# Fitting a nanobody to an aromatic patch

A phenylalanine sits in a loop of our target, the DUF2958 domain-containing protein from Microbacterium, with a second phenylalanine beside it and a tryptophan and charged residues nearby. What should a nanobody offer such a surface?

Target sequence: MDHPLRTHRLIPADIELPALGSTEEVPAPDKVIHLRFFSTSGSAYWLLAEYDPETGLAFGFAEVVPGCGEWGCFSVAELSDLFVRRPFPVWIERDFFVTPKPFRCVTR

Starting nanobody: QVQLQESGGGLVQAGGSLRLSCAVSGITVSRASVYWYRQAPGKQRELVAIIYPLDITNYADSAKGRFTISRDNTKNTVYLQMDNLKPEDTAVYYCNAKIDDVQYWGQGTQVTVSS

Predicted complex (target, then binder):
């Protein structure tokens, strides 16, 4: 853990996650969301459905700009390294209240 | 060497309030993420509230608007203020602190809410 303020990994060490591409035949509302990440300032969030631990890439739903959420790939490695110092610290955290559930059931 | 000790539990009537304390020694609480969990008899332990570094907080849906997690860095202590308590809040409450991907647990404090 090299992050100046985050106390844990964004991807838990012992978690089993679907591989990239493994839910391609599952309709988006039915894809299971396993993890949620959020910015400590503002409203940006990322919902993870699939993950590749070798590349650090995930597939899921991200809403960085309000109202502009979309499915796609995002880098958990880049989220893990994100740290904005000014005007005050901003980083990405894991939402510990998310348990695996279909996308249609996730509170955004 | 690291110790977390909960206190402030007890018996309270529905609609009442309690403040739980988690006194921490061996680590600096301002550098940790601190969690309150609860476990009712026969149920799985559930997360109630989190305070991250720089006092970023989040809550379970069942706790939103009623519970407030806070930290006093000068006392190295985390609090859970519980208002408008309901019988469903009856449980043993545990604090958990995580720093550098290592976690530490307290022994728990009993909260009992009578109707």

All structures and outcomes here are computed predictions, unverified by measurement. Residues are numbered sequentially along each chain, not by an antibody scheme. Every mutation is in the nanobody, and each mutant is compared with the parent, the best design so far.

## 1. L54F + D100H

Leu54 in CDR2 rests against target Leu5, Pro89 and Trp91, while Asp100 in CDR3 grazes target Thr7. True or false: mutant and parent are predicted to bind about equally?

Result: False; predicted binding is far worse. No reliable binding position emerges. Phenylalanine may crowd the patch, but either mutation could be responsible.

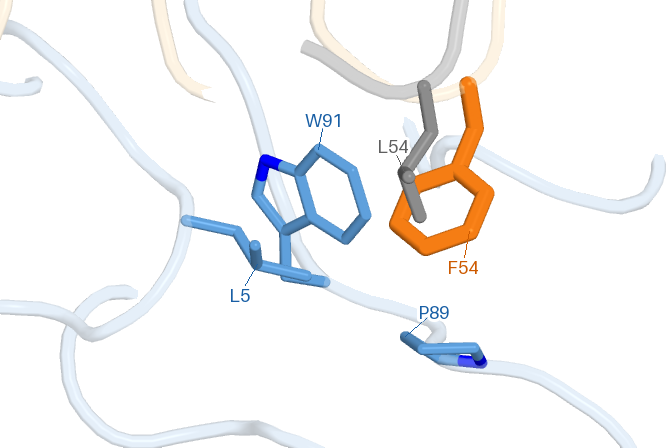
L54F beside target Leu5, Pro89 and Trp91, with the old side chain gray, the new one orange and target residues blue. Dashes in these pictures mark polar contacts in a single prediction; the text counts only contacts that most of the models share.

## 2. I50Y + N58V

In CDR2, Ile50 touches target Phe96 and Phe97, and Asn58 touches Phe97. What affinity change do you expect?

Result: A large predicted decrease. The mutant finds no settled placement, perhaps because two neighbours of target Phe97 change shape at once.

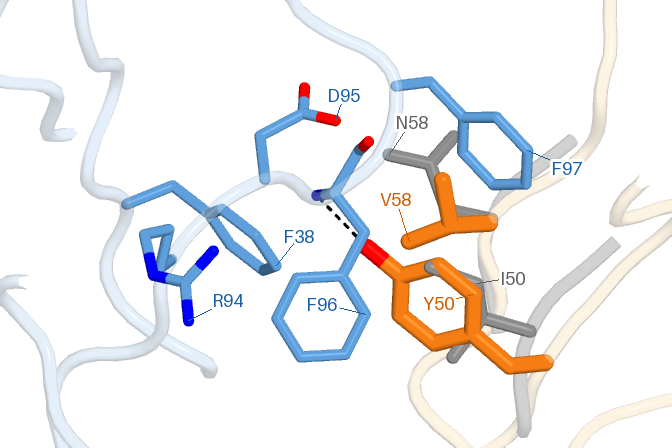
I50Y + N58V near target Phe96 and Phe97.

## 3. N58H + I99Y

Asn58 lies against target Phe97, and Ile99 in CDR3 skims target Thr7. Does predicted binding get better or worse?

Result: Far worse, the model suggests. Docking becomes uncertain; either new ring may be too bulky.

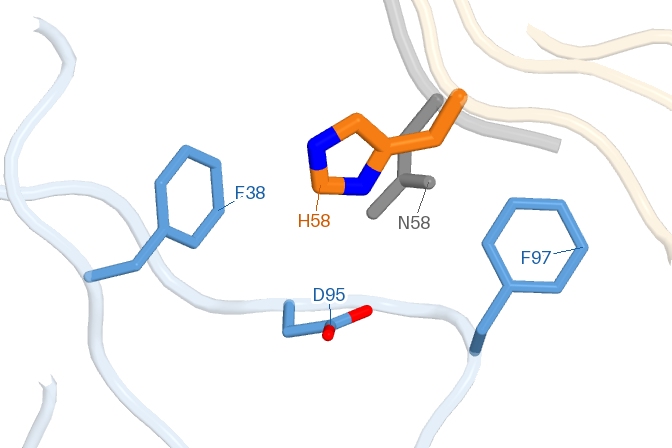
N58H near target Phe38, Asp95 and Phe97.

## 4. L54Y + K98F

Leu54 meets target Leu5, Pro89 and Trp91, while Lys98 in CDR3 sits near the target's likewise positive Arg94. Mutant and parent should bind about equally: true or false?

Result: False; modelled binding is worse. The complex is poorly defined. Removing repulsion ought to help, so ring size may be the difficulty.

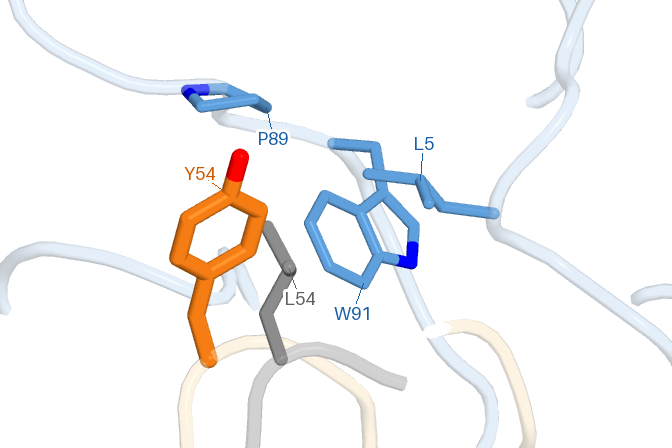
L54Y beside target Leu5, Pro89 and Trp91.

## 5. Y35E + Y52F

Tyr35 in CDR1 touches target Phe96. Tyr52 in CDR2 contacts target His8, Phe38, Glu93 and Phe96, and hydrogen-bonds to the backbone of target Arg94. What is the expected change in affinity?

Result: A predicted decrease. Glu35 hydrogen-bonds to target His8, but Phe52, lacking the hydroxyl, keeps only target Glu93 and Phe96, and binder Ile56 leaves target Trp91. These losses probably outweigh the new bond.

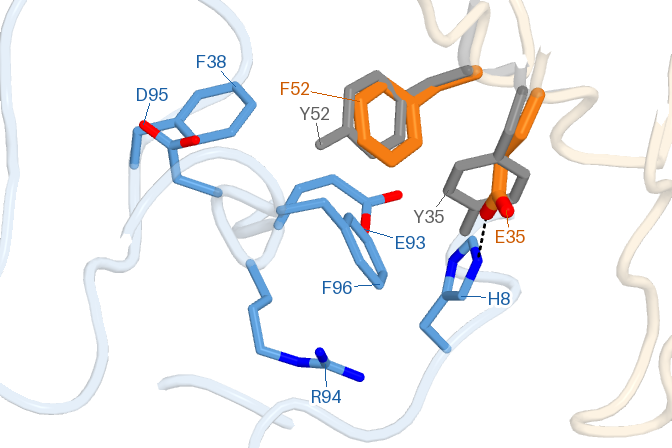
Y35E + Y52F among target His8, Glu93, Arg94 and Phe96.

## 6. Y35H + Y52V

Both tyrosines lean on target Phe96, and Tyr52 also bonds to the target backbone. Can you tell me whether modelled binding improves or worsens?

Result: Most likely it worsens greatly. No clear arrangement appears, plausibly because valine lacks tyrosine's reach and hydroxyl.

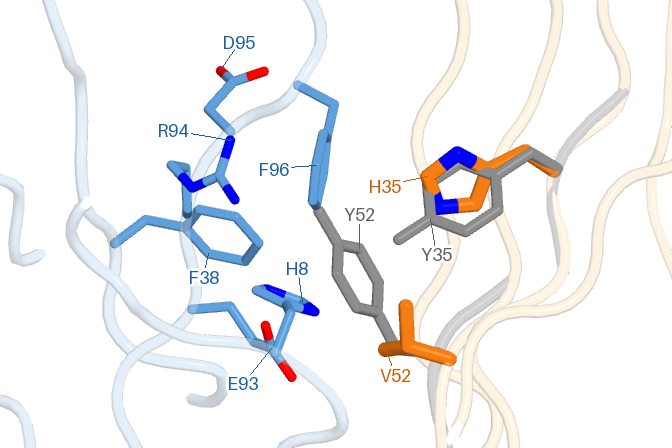
Y35H + Y52V laid onto the parent's pose, near target Arg94 and Phe96.

## 7. R31N + Y52L

Arg31 in CDR1 only brushes target Thr7, whereas Tyr52 lies against the target's strand residues Phe38 and Glu93. True or false: predicted binding stays about the same?

Result: False; it is predicted to be far worse. Placement is unreliable, and leucine's hydrophobicity alone may not replace a flat, hydrogen-bonding side chain.

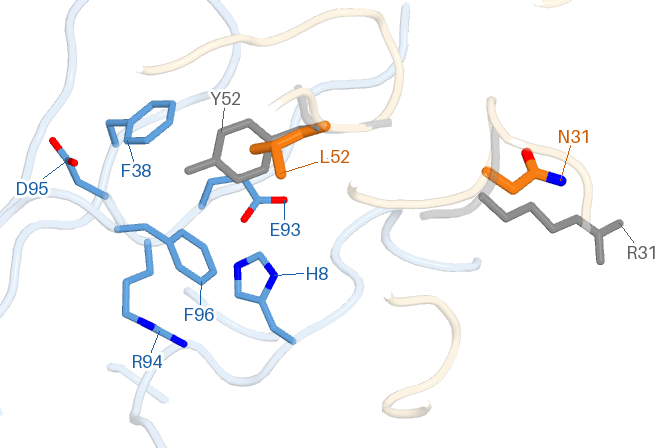
R31N + Y52L with target His8, Phe38 and Glu93.

## 8. A32K + I56T

Ala32 in CDR1 scarcely reaches target Thr7, and Ile56 in CDR2 covers target Thr40 and Trp91. How should affinity change?

Result: Computed affinity falls sharply. There are no dependable contacts to explain it, though threonine offers the tryptophan less nonpolar surface and lysine adds bulk and charge.

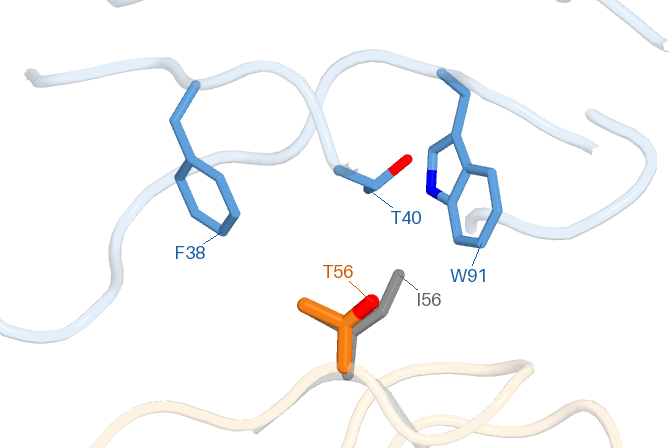
I56T near target Phe38, Thr40 and Trp91.

## 9. Y52K + N58V

Tyr52 touches target Glu93 and several rings, while Asn58 touches target Phe97. Better or worse, would you predict?

Result: Much worse, most likely. Lysine could in principle pair with the glutamate, but no convincing complex forms, perhaps for want of aromatic packing.

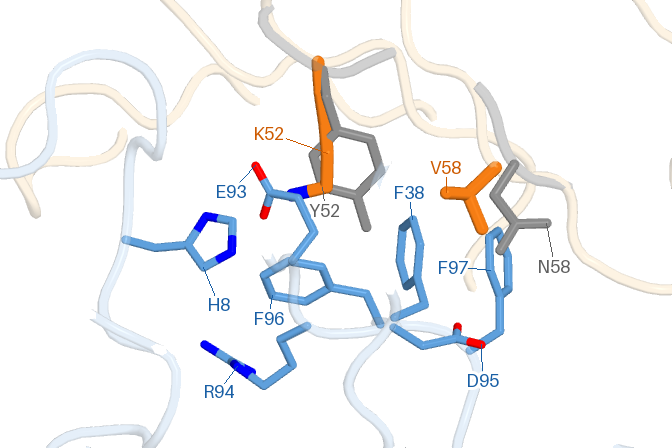
Y52K + N58V laid onto the parent's pose, near target Glu93, Phe96 and Phe97.

## 10. N58G + K98L

Asn58 rests on target Phe97, and Lys98 holds its charge near target Arg94. Suppose I claim that predicted binding is unchanged. True or false?

Result: False; it is predicted to improve, and this mutant becomes the parent. Leu98 nestles against target His8 and Phe96, while Gly58 hardly reaches Phe97. Binder Pro53 gains target Trp91, and a hydrogen bond to target Thr7 passes from binder Ser33 to the backbone of Asp100. Trading repulsion for packing probably helps, though neither mutation is tested alone.

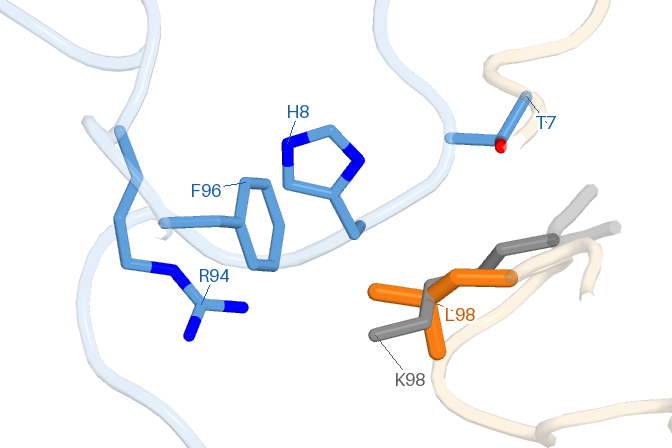
K98L among target Thr7, His8, Arg94 and Phe96.

## 11. Y52W + Y59L

Tyr52 still contacts target Phe38, Glu93, Phe96 and the Arg94 backbone; Tyr59 in CDR2 grazes target Phe97. What affinity change is expected?

Result: A steep predicted drop. The binding position is unresolved, and tryptophan may be too large here.

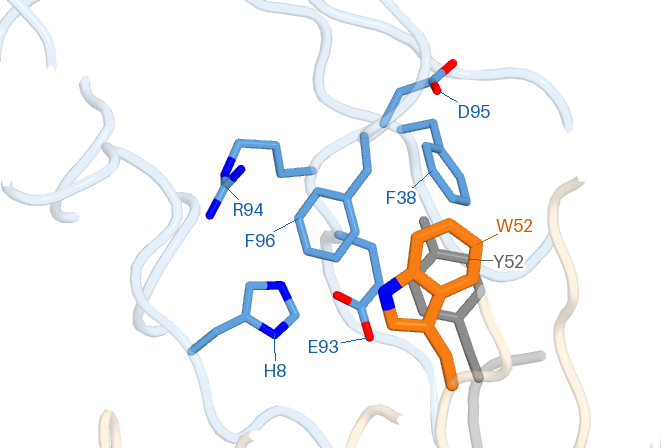
Y52W near target Phe38, Glu93, Arg94 and Phe96.

## 12. I50R + D101L

Ile50 touches target Phe96 and Phe97. Asp101 in CDR3 contacts target His8 and holds target Arg9 by a salt bridge and a hydrogen bond to its backbone. Does modelled binding strengthen or weaken?

Result: It is predicted to weaken greatly. No trustworthy fit appears. Both mutations look mismatched, putting charge against rings and hydrocarbon against charge.

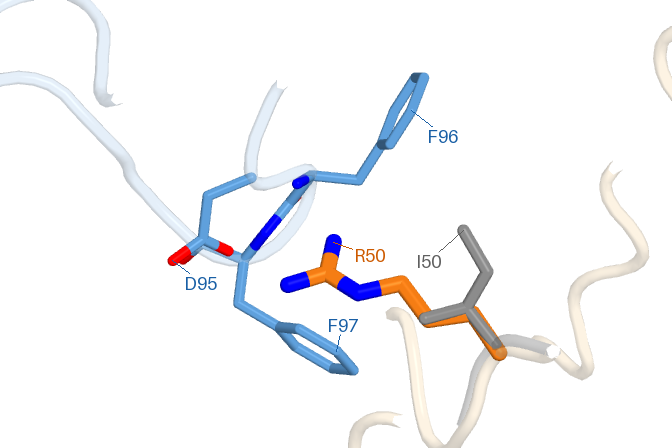
I50R laid onto the parent's pose, beside target Asp95, Phe96 and Phe97.

## 13. S33N + I50Y

Ser33 in CDR1 just reaches target His8, and Ile50 sits against target Phe96 and Phe97. True or false: mutant and parent are expected to bind similarly?

Result: False; predicted binding is far better, giving us a new parent. Asn33 hydrogen-bonds to target Glu93 and Tyr50 lies against target Phe97, although binder Tyr52 loses target Phe38, Phe96 and its backbone bond. Mutant 2 also carries I50Y, so its effect may depend on context: Gly58 might leave room for the ring, or Asn33 might supply the gain.

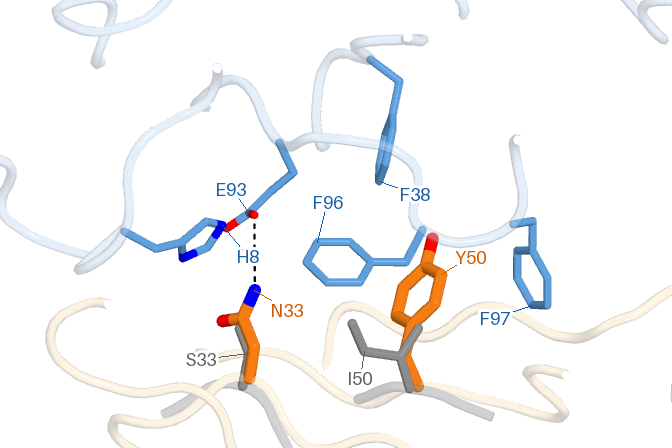
S33N + I50Y near target Glu93, Phe96 and Phe97.

## 14. G58L + I99L

Gly58 lies at the edge of target Phe97, and Ile99 now rests on target Thr7. What should happen to affinity?

Result: A large computed decrease. Docking is doubtful, possibly because Leu58 crowds the binder's own Tyr50.

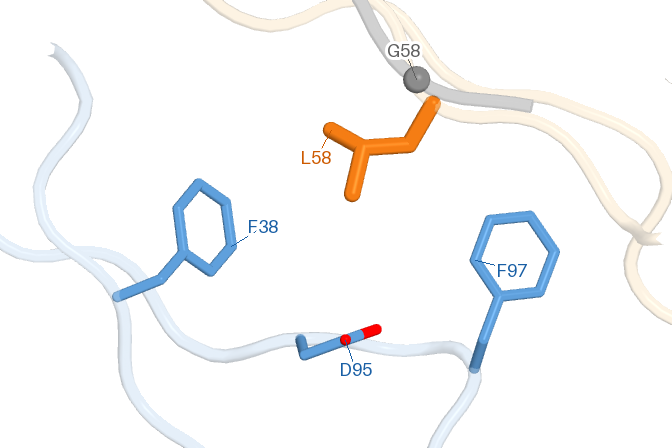
G58L near target Phe38, Asp95 and Phe97.

## 15. G58N + Y59M

Gly58 and Tyr59 both make only glancing contact with target Phe97. Can you tell me which way predicted binding moves?

Result: Better, most likely, and this mutant becomes the parent. The restored Asn58 presses on target Phe97, while Met59 remains peripheral. Binder Tyr50 gains a hydrogen bond to target Asp95 and Tyr52 recovers its backbone bond, though Leu98 leaves target Phe96. CDR2 appears better seated, through either mutation or both.

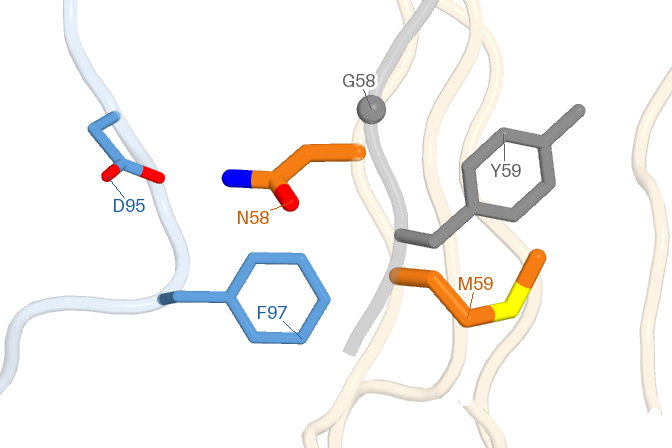
G58N + Y59M beside target Asp95 and Phe97.

## 16. N33D + L54I

Asn33 hydrogen-bonds to target Glu93, and Leu54 touches target Pro89 and Trp91. Modelled binding stays about equal: true or false?

Result: False; it is predicted to be far worse. The mutant has no assured placement. Aspartate probably repels the glutamate, and isoleucine's branching may also fit poorly.

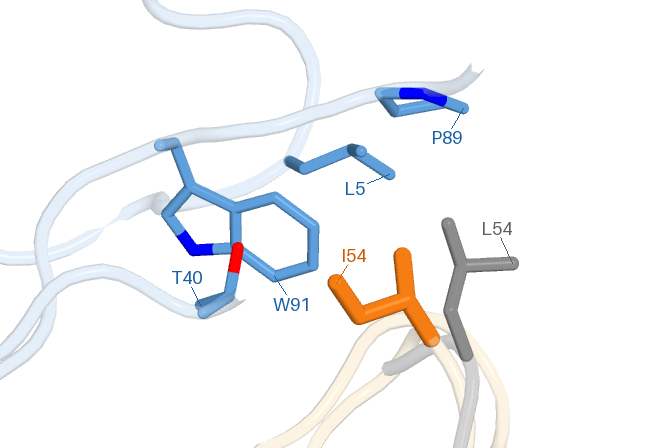
L54I laid onto the parent's pose, near target Pro89 and Trp91.

## 17. Y52F + N58H

Tyr52 contacts target Phe38, Glu93 and the Arg94 backbone, while Asn58 meets target Phe97. What change in affinity would you expect?

Result: A large predicted loss. The nanobody shifts: Phe52 touches target Phe38, Trp91 and Glu93 without the backbone bond, His58 makes no lasting contact, and binder Tyr50 releases target Asp95. The hydroxyl and asparagine may help hold CDR2 in register.

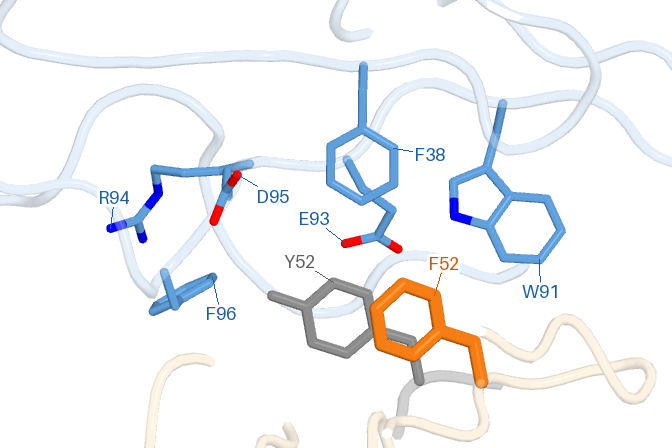
Y52F among target Phe38, Trp91, Glu93 and Arg94.

## 18. L54F + D101E

Leu54 rests on target Pro89 and Trp91, and Asp101 grips target Thr7, His8 and Arg9. Is predicted binding better or worse?

Result: Worse, most likely. Yet Glu101 keeps aspartate's interactions, Phe54 adds target Leu5, and binder Leu98 regains target Phe96. The contacts do not explain the decline.

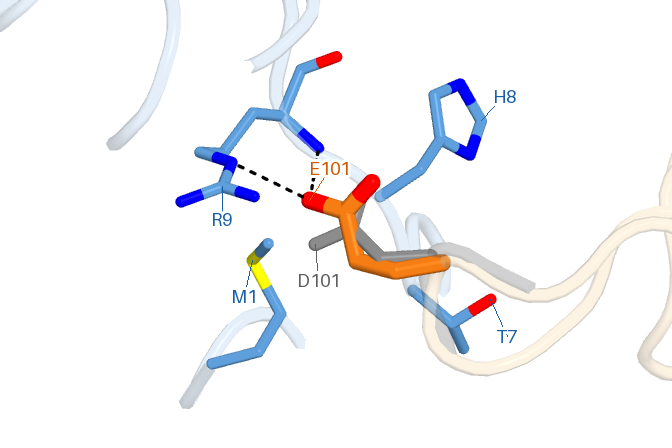
D101E beside target Met1, Thr7, His8 and Arg9.

## What does this target want?

Mutant 15 is the best design, with a confidently modelled interface and far better predicted binding than the start. It carries S33N + I50Y + Y59M + K98L, position 58 having returned to asparagine.

Final nanobody: QVQLQESGGGLVQAGGSLRLSCAVSGITVSRANVYWYRQAPGKQRELVAYIYPLDITNMADSAKGRFTISRDNTKNTVYLQMDNLKPEDTAVYYCNALIDDVQYWGQGTQVTVSS

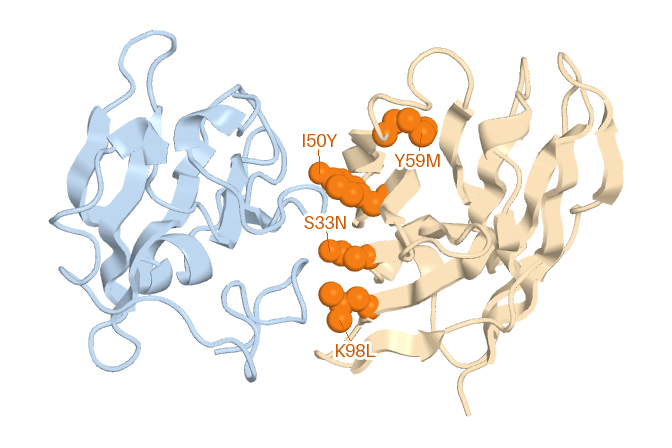
The final complex, with the target pale blue, the binder pale orange and side chains that differ from the start as orange spheres.

The predictions favor surrounding target Phe96 and Phe97 with binder Tyr35, Tyr50, Asn58 and framework Leu47 and Ala60. They favor tyrosine at 50 and 52, pairing ring contact with hydrogen bonds to target Asp95 and the Arg94 backbone. Nonpolar Pro53, Leu54 and Ile56 cover the target's Trp91 and Phe38 region, and neutral Asn33 bonds to target Glu93. In CDR3, they favor uncharged Leu98 against target His8 and acidic Asp101 against target Arg9.

Because the mutations come in pairs, individual blame remains an inference. Still, the predictions discourage replacing binder Tyr52 or Leu54, placing branched or ring side chains at 58, removing the acid at 101, and setting like charges beside target Glu93 or Arg94.